# Fitting a nanobody to a bacterial nucleotidyltransferase domain

How does a binder grip a surface where exposed backbone, greasy side chains and charged groups lie side by side? Burying the greasy parts pays, but polar groups stripped of water need new partners. That was the problem posed by our target, a bacterial nucleotidyltransferase domain-containing protein. However believable they seem, the structures and binding effects here were all computed, never measured.

The target sequence: MATGKDKQLIYKELKQYISLLRDKHIPVLEAYLFGSYATGSADEWSDIDLAIVTDKFVGDGFDFRFLLTKLARTIDSDIEPHPYLLSEFNESNPIAGEILRSGERVA

The starting nanobody: DVQLQESGGGLVQAGGSLRLSCAASGSSLSDYIAGWWRQAPGKEREFVARILSDGRTALADSVKGRFTISIDSAENTLALQMNRLKPEDTAVYYCFANGYGPYWGQGTQVTVSS

A model of the two together, with the target as the first chain:
């Protein structure tokens, strides 16, 4: 079957990634696995979509996403980080609302 | 790992109220997206409500204004207050907690008679 990575391996990698971010003093208040790995529809080409919720970005939003992605590559280049400010991580943002409905909390 | 146990289901007349409770053990609900889903006969399981321990909530449009979700972090319990119940609210209601995998209770039946 052409399925994605094992879910238990993904959880191990996400723990490693979140720990790395915190070791670099990046404020990770919450983190959520979402997308195809959260819904069970992932295949071997799927990204591991991870919401990173913080109270402040390091740099602007584009700078911060590049930093998060660079650090993700040291663990698994399939990890796709999506930064959010806590103040905007609610139902008024349709993507955040869906994450909070169907995603898996991992930090 | 968290274990979830629902209670409070039953038979109620339309317009009535019920309060469902979900007791969690093994882990704190604060580590999860906690909430309720329901499944009517012949239908897929559908989202009802979820809550985070800091009070952020969401409810399905079909229950907004009638249902209230709450969490008691000290007692590690989740509640669903269901007011102005309608026959279409009849379903098995499942407590869930989602973090490093989903965890589900066994379900409690709610039957709303006309």
């Amino acid at each position: 079957m052409a399925t994605g990575k094992d879910k238990q391996l993904i959880y191990k990698e996400l723990k490693q990634y979140i720990s790395l971010l915190r070791d670099k003093h990046i404020p990770v208040l919450e983190a959520y696995l979402f997308g195809s790995y959260a819904t069970g529809s992932a295949d071997e080409w799927s990204d591991i979509d991870l919401a990173i919720v913080t109270d402040k970005f390091v740099g602007d939003g584009f700078d911060f996403r590049f930093l998060l992605t660079k650090l993700a590559r040291t663990i698994d280049s399939d990890i796709e980080p999506h930064p959010y400010l806590l103040s905007e991580f609610n139902e008024s943002n349709p993507i955040a609302g869906e994450i909070l409905r169907s995603g898996e909390r991992v930090a | 790992d968290v274990q979830l146990q629902e209670s409070g289901g039953g038979l109620v007349q339309a317009g009535g109220s019920l309060r469902l409770s979900c007791a969690a053990s093994g882990s704190s609900l604060s580590d999860y997206i906690a909430g309720w889903w329901r499944q009517a006969p012949g239908k897929e399981r559908e989202f009802v409500a979820r809550i985070l321990s800091d009070g952020r909530t969401a409810l399905a449009d079909s229950v907004k204004g009638r249902f209230t979700i709450s969490i008691d972090s000290a007692e590690n319990t989740l509640a669903l207050q269901m007011n102005r119940l309608k026959p279409e609210d009849t379903a098995v209601y499942y407590c869930f907690a989602n973090g490093y995998g989903p965890y589900w209770g066994q379900g409690t039946q709610v039957t709303v008679s006309s």

Numbering runs sequentially along each chain, without an antibody scheme. In the starting model, the binder's CDR3 loop lay along the target strand from Glu104 to Val106. CDR1 and CDR2 gathered around target Leu100, while binder Arg50 and Arg56 formed salt bridges with target Glu91 and Glu30.

Step 1. We begin with two swaps, I33M and N98K. In CDR1, Ile33 rested against target Tyr32 and Leu100; in CDR3, Asn98 touched target Glu104 and hydrogen-bonded to the backbone of Gly103 and Arg105. Predicted affinity fell sharply. No reliable pose emerged, and neither swap could be blamed separately.

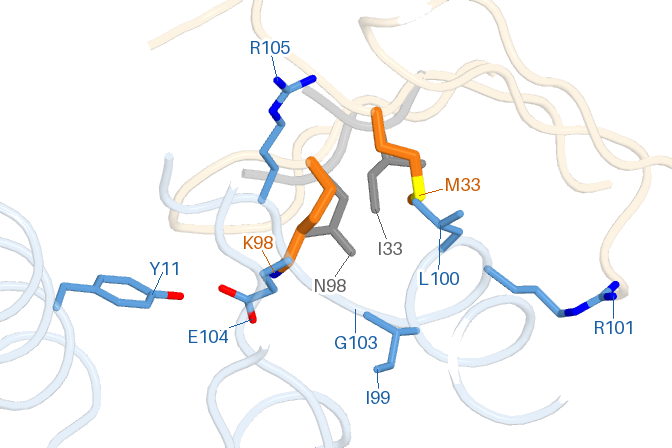
I33M and N98K overlaid on the earlier pose near target Leu100 and Glu104, with old side chains gray, new ones orange and target residues blue. In every panel, a dashed line is a polar contact in that particular model; the text follows the consensus of the predictions, so the two can differ.

Step 2. Y100E replaced a CDR3 tyrosine that lay against target Tyr11, Lys15 and Val106 and bonded to the strand's backbone. The variant was expected to be a much weaker binder. It could not be placed with confidence, perhaps because glutamate lacks the ring's broad packing surface.

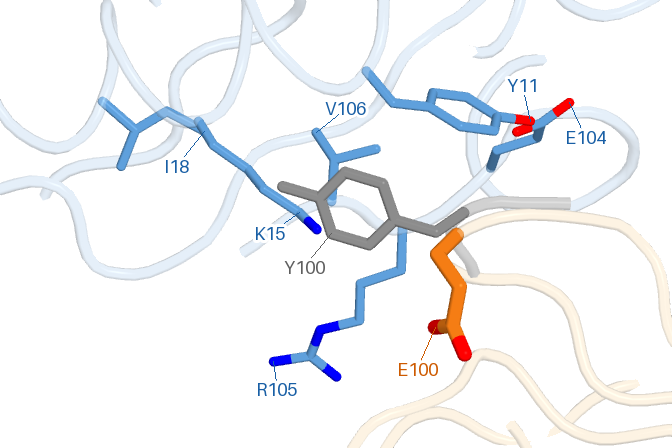
Y100E overlaid on the earlier pose, beside target Tyr11, Lys15 and Val106.

Step 3. D31Y changed a CDR1 aspartate that grazed target Arg105, and N98R changed the asparagine beside target Gly103. The modelled interface improved greatly, and this became the running best. Tyr31 still only grazed Arg105, whereas Arg98 kept the strand contacts and added hydrogen bonds to the backbone of target Ala38 and Ser102. That longer reach may have helped, but the swaps came together, leaving the credit unassigned.

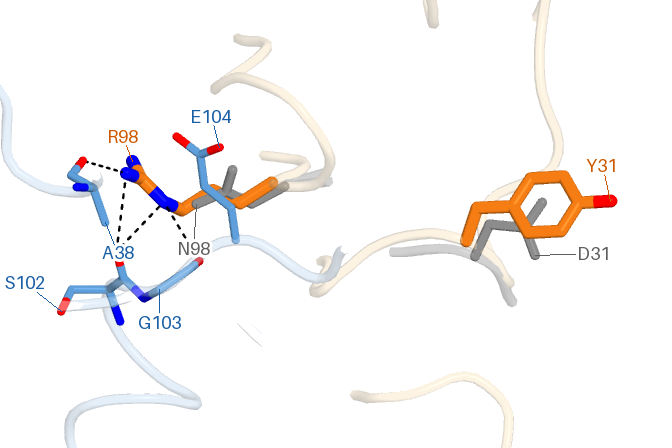
D31Y and N98R, with target Ala38, Ser102, Gly103 and Glu104.

Step 4. Y32N and I33V altered neighbours in CDR1: binder Tyr32, which brushed target Arg105, and Ile33, which met target Tyr32 and Leu100. Predicted affinity fell steeply, and the pose became uncertain. Either smaller side chain might have left the loop poorly supported.

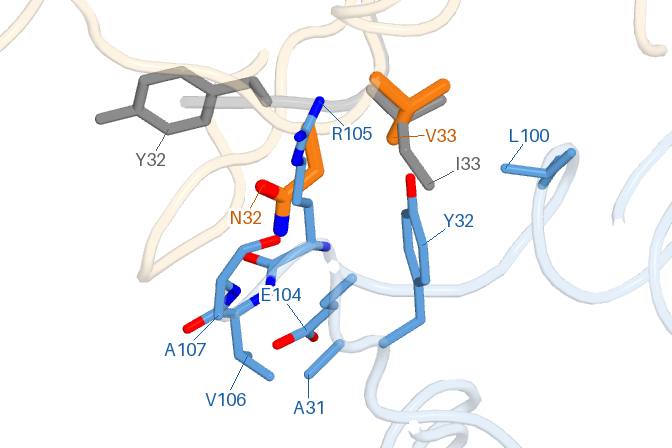
Y32N and I33V overlaid on the earlier pose, near target Tyr32, Leu100 and Arg105.

Step 5. R98L and Y100R replaced the arginine lying along target Ser102 to Glu104 and the ring against target Tyr11 and Lys15. A far weaker binder was predicted, with no dependable placement. Leucine's side chain cannot hydrogen-bond, and arginine near Lys15 could be repelled; either might have mattered.

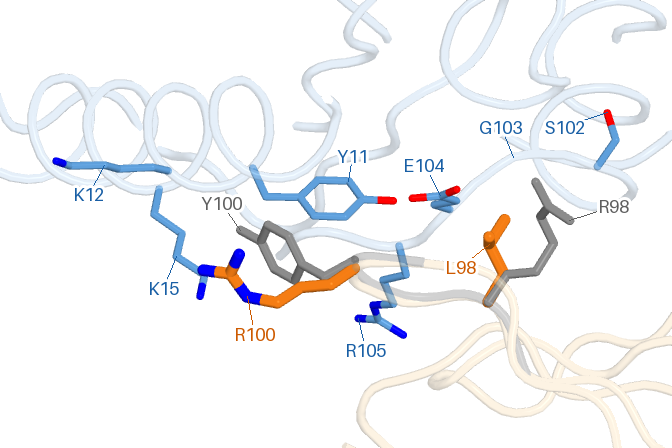
R98L and Y100R overlaid on the earlier pose, near target Tyr11, Lys15 and Glu104.

Step 6. S30F and I33F put rings in place of Ser30, at the fringe of target Arg105, and Ile33, against target Tyr32 and Leu100. The modelled interface deteriorated badly. The nanobody adopted a different pose, with Phe33 against target Pro94, Ile95 and Glu98 and Phe30 lacking a consistent partner. The added bulk may not have fitted the original arrangement.

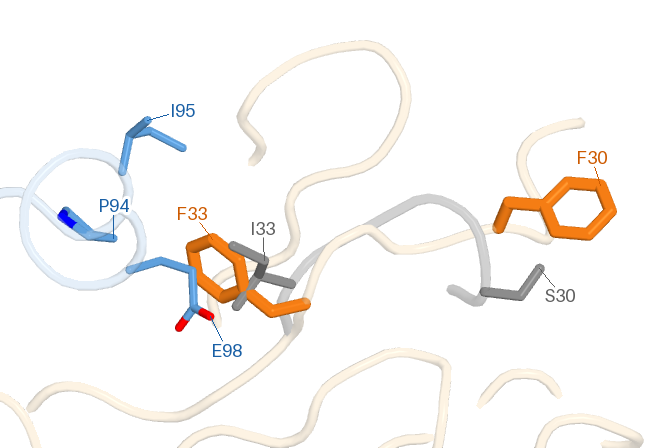
S30F and I33F, with the old binder overlaid on the new pose near target Pro94, Ile95 and Glu98.

Step 7. Y32L changed only binder Tyr32, which scarcely met target Arg105. Predicted affinity fell a long way, and no clear pose remained. So slight a contact does not explain this; the ring may have braced CDR1 itself.

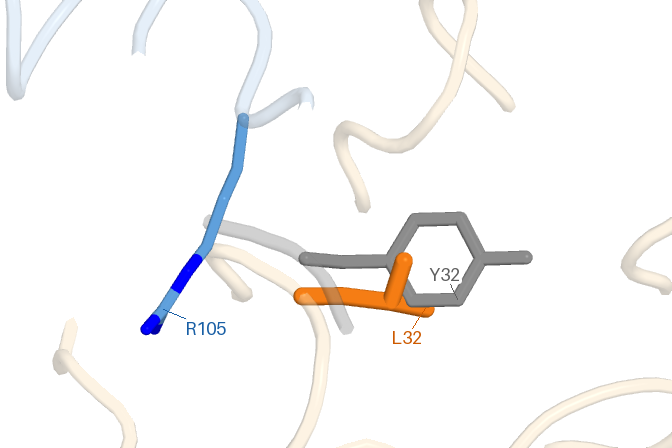
Y32L overlaid on the earlier pose, beside target Arg105.

Step 8. R98T shortened the side chain that bonded to the backbone of target Ala38, Ser102 and Gly103. Expected binding was much weaker, without a trustworthy pose. Threonine, short and branched next to the backbone, probably suited this spot poorly.

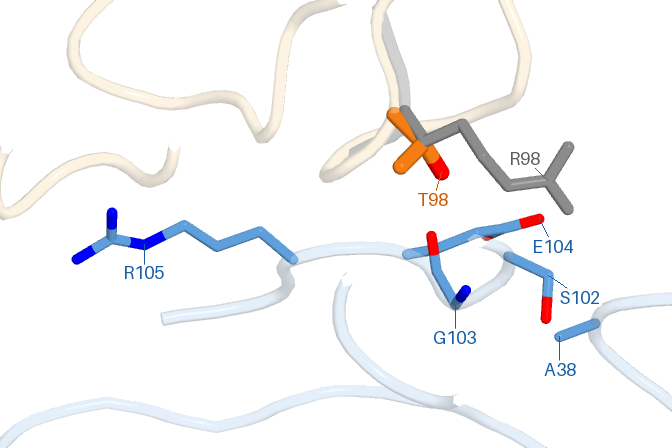
R98T overlaid on the earlier pose, near target Ala38, Ser102 and Gly103.

Step 9. P102Q replaced a CDR3 proline that only skimmed target Glu104. Predicted affinity rose, and the swap joined the running best. Gln102 lay against Glu104 and hydrogen-bonded to it and to the backbone of target Ala38, while binder Tyr100 regained a backbone bond to target Arg105. Glutamine supplies hydrogen-bond donors that proline lacks, and may also have let the loop settle.

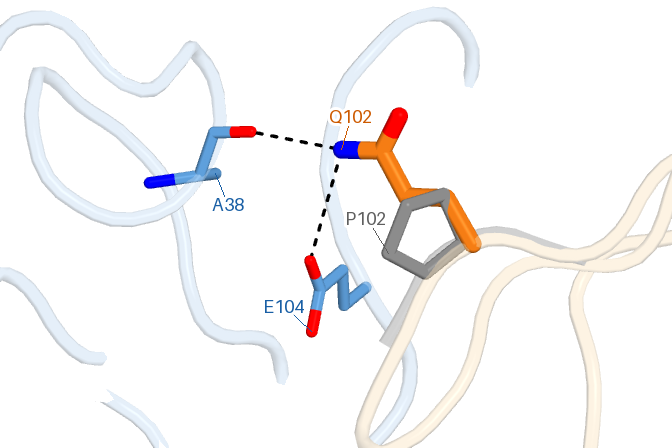
P102Q, with target Ala38 and Glu104.

Step 10. Y100E returned in this new background, again removing the ring from target Tyr11, Lys15 and Val106. The modelled interface deteriorated. Glu100 touched Tyr11 and formed a salt bridge with Lys15, but lost its strand contacts, and binder Arg98 and Gly101 lost contacts with target Glu104. The charge pair apparently could not repay those losses.

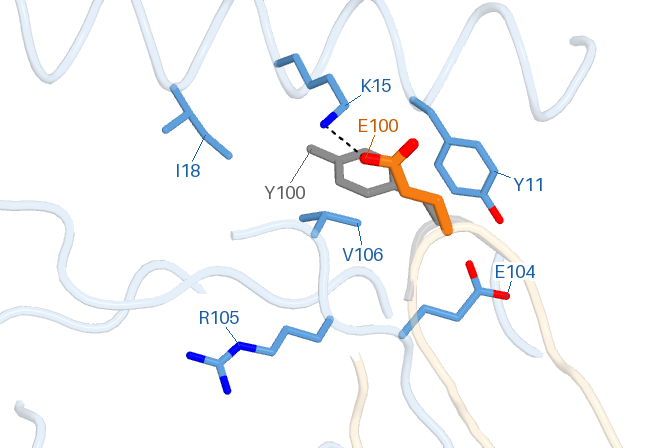
Y100E, with target Tyr11, Lys15, Glu104 and Val106.

Step 11. R98T was also tried again. Arg98 now lay along target Ser102 to Glu104, with its hydrogen bonding reduced to the backbone pairing with Arg105. Predicted affinity fell heavily. No convincing pose was found, suggesting that binder Gln102 could not compensate for threonine here.

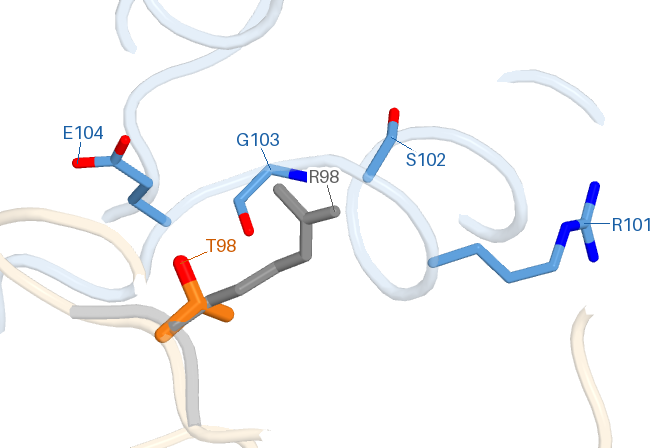
R98T overlaid on the earlier pose, along target Arg101 to Glu104.

Step 12. R98K exchanged that same arginine, along target Ser102 to Glu104, for another long, positive residue. Predicted affinity was essentially unchanged, so the running best kept arginine. Lys98 retained the Glu104 contact and the backbone bond to target Arg105, though binder Tyr100 lost its own bond there. Arginine's particular tip seemed dispensable.

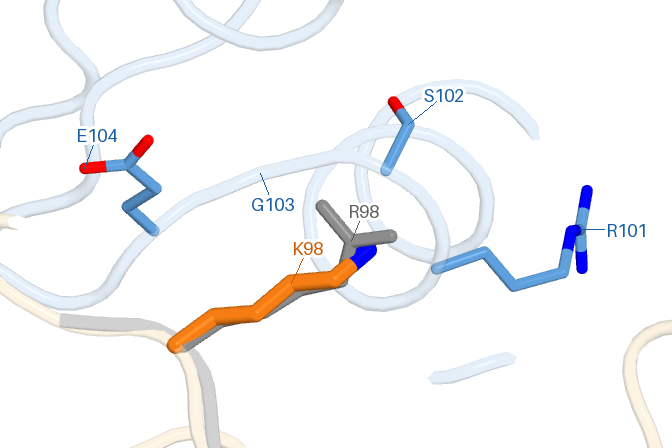
R98K, with target Arg101 to Glu104.

Step 13. Y32N, now on its own, replaced the binder tyrosine at the edge of target Arg105. The result was expected to be a far weaker binder, and its position was unresolved. As with leucine, the loss hinted at a structural role for the ring.

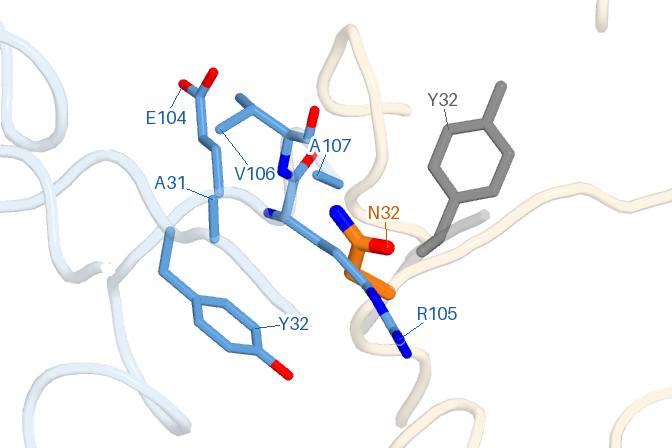
Y32N overlaid on the earlier pose, near target Tyr32 and Arg105.

Step 14. R98L, also alone, put a hydrocarbon side chain where arginine followed target Ser102 to Glu104. Predicted affinity fell drastically, leaving no credible pose. This stretch, rich in backbone carbonyls, seemed to prefer a polar partner.

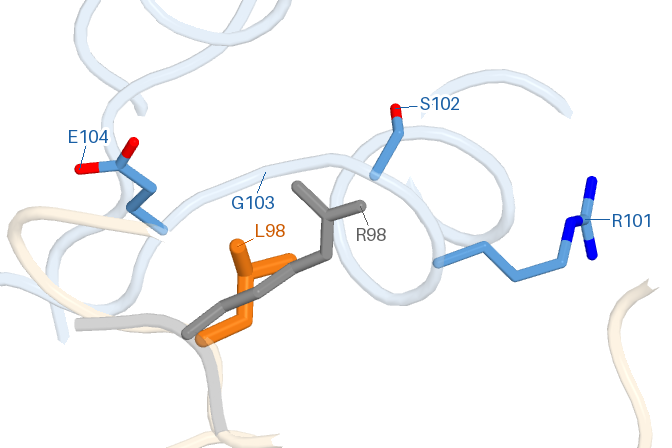
R98L overlaid on the earlier pose, near target Ser102, Gly103 and Glu104.

Step 15. S30G removed a CDR1 side chain that hardly reached target Arg105. The modelled interface was about as good as before, and the swap was not carried forward. Gly30 made the same glancing contact, suggesting that the hydroxyl contributed little.

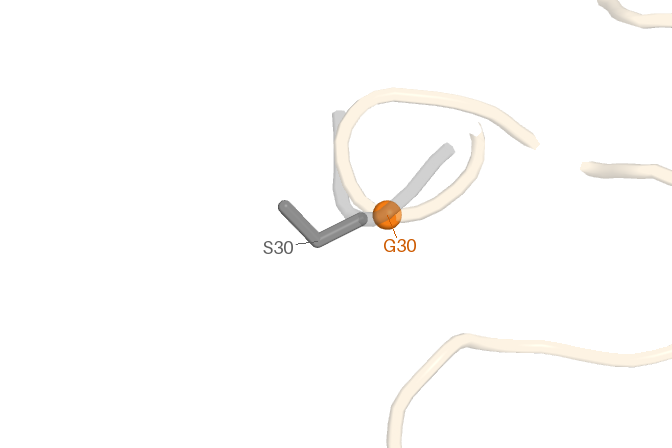
S30G, with no target residue near enough to draw.

Step 16. R98N put the original asparagine back where arginine lay along target Ser102 to Glu104. Predicted affinity rose, giving a new running best. Asn98 hydrogen-bonded to the backbone of target Gly103 and kept the Glu104 and Arg105 contacts. With binder Gln102 now reaching target Ala38, a compact amide may have fitted better. It is also possible that the gain in step 3 came from Tyr31, though its contacts would not explain that.

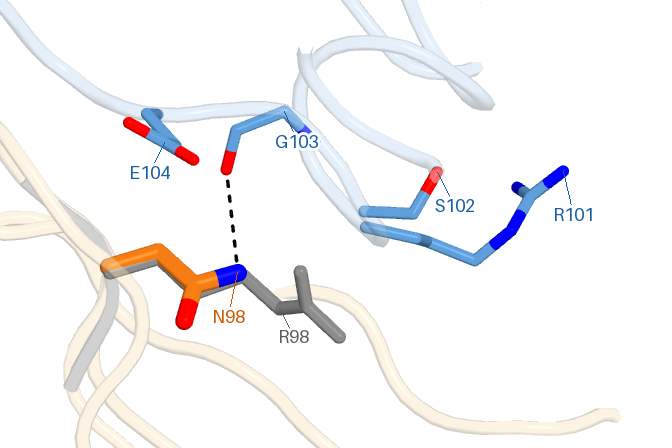
R98N, with target Ser102, Gly103 and Glu104.

Step 17. Y100D substituted aspartate for the ring against target Tyr11, Lys15 and Val106. Much weaker binding was predicted, and the nanobody had no well-defined placement. Like glutamate, this small acid presumably could not cover the patch.

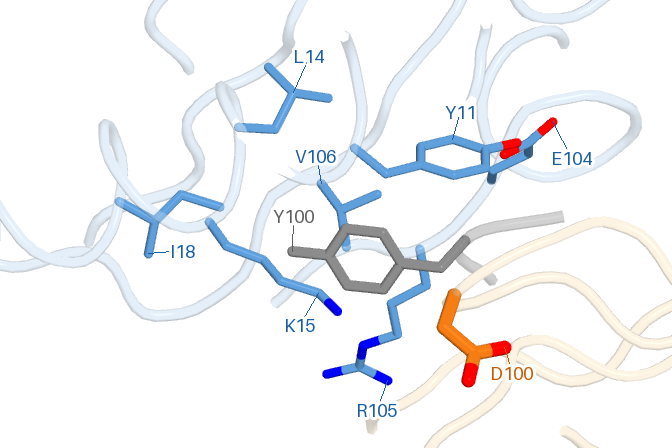
Y100D overlaid on the earlier pose, near target Tyr11, Lys15 and Val106.

Step 18. I33F and R50L changed two residues touching target Leu100. Ile33 also met target Tyr32 and Gly103, and Arg50, in CDR2, paired with target Glu91. Predicted affinity fell sharply, with no secure pose. Crowding by the ring, loss of the salt bridge, or both could have been responsible.

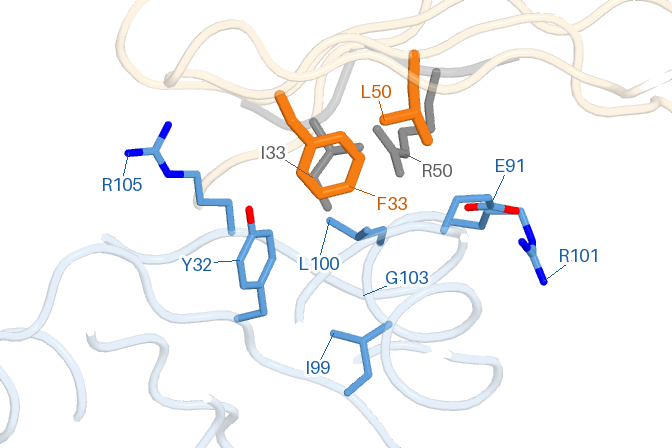
I33F and R50L, with target Tyr32, Glu91 and Leu100.

Step 19. S53Y enlarged a CDR2 serine that brushed target Arg105, and Y100W enlarged the ring against target Tyr11, Lys15 and Val106. The modelled interface deteriorated severely. Tyr53 found no lasting partner. Trp100 reached target Leu14 but lost the hydrogen bond to Val106's backbone, and binder Gln102 let go of target Glu104. These losses may have outweighed new bonds from binder Ser30 and Arg56 to target Arg105 and Phe89, though neither swap was tested alone.

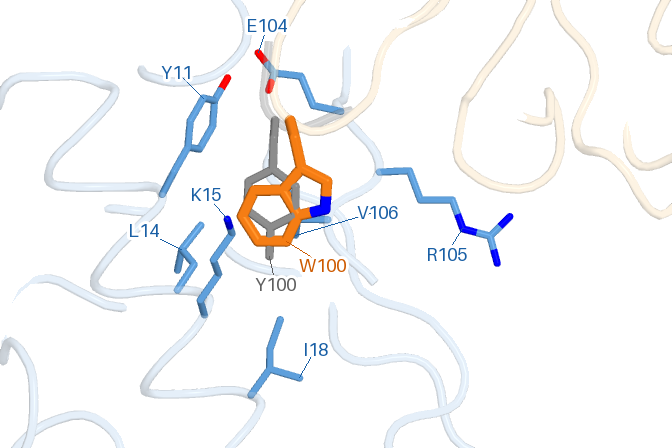
Y100W, with target Tyr11, Leu14, Lys15 and Val106.

The best design overall came from step 16. It carried D31Y and P102Q, had a confidently modelled interface, and was expected to be a much stronger binder than the start.

Its sequence: DVQLQESGGGLVQAGGSLRLSCAASGSSLSYYIAGWWRQAPGKEREFVARILSDGRTALADSVKGRFTISIDSAENTLALQMNRLKPEDTAVYYCFANGYGQYWGQGTQVTVSS

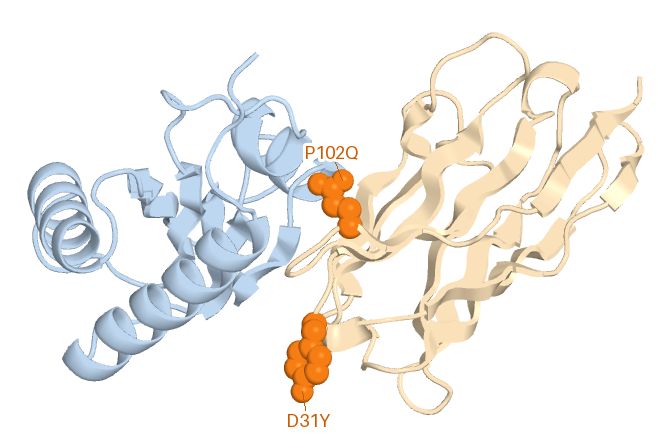
The whole final complex, with the target pale blue, the binder pale orange and side chains that differ from the start as orange spheres.

So what did this target want? The predictions favored a CDR3 that paired its backbone with the target strand at Arg105. At binder position 100 they favored tyrosine, which covered target Tyr11, Lys15 and Val106 and also hydrogen-bonded there. Binder position 102 did better with glutamine, bonding to target Ala38 and Glu104. Position 98 preferred a polar side chain reaching farther than threonine's: asparagine did best alongside Gln102, with arginine and lysine tolerated.

Elsewhere, the favored design kept Ile33, Arg50 and Leu52 around target Leu100, with arginines facing target Glu91 and Glu30, although none of these was changed alone. It also had tyrosines at binder positions 31 and 32, despite their slight contact. The predictions argued against acids at binder position 100, threonine or leucine at 98, leucine or asparagine at 32 and, less certainly, resizing Ile33.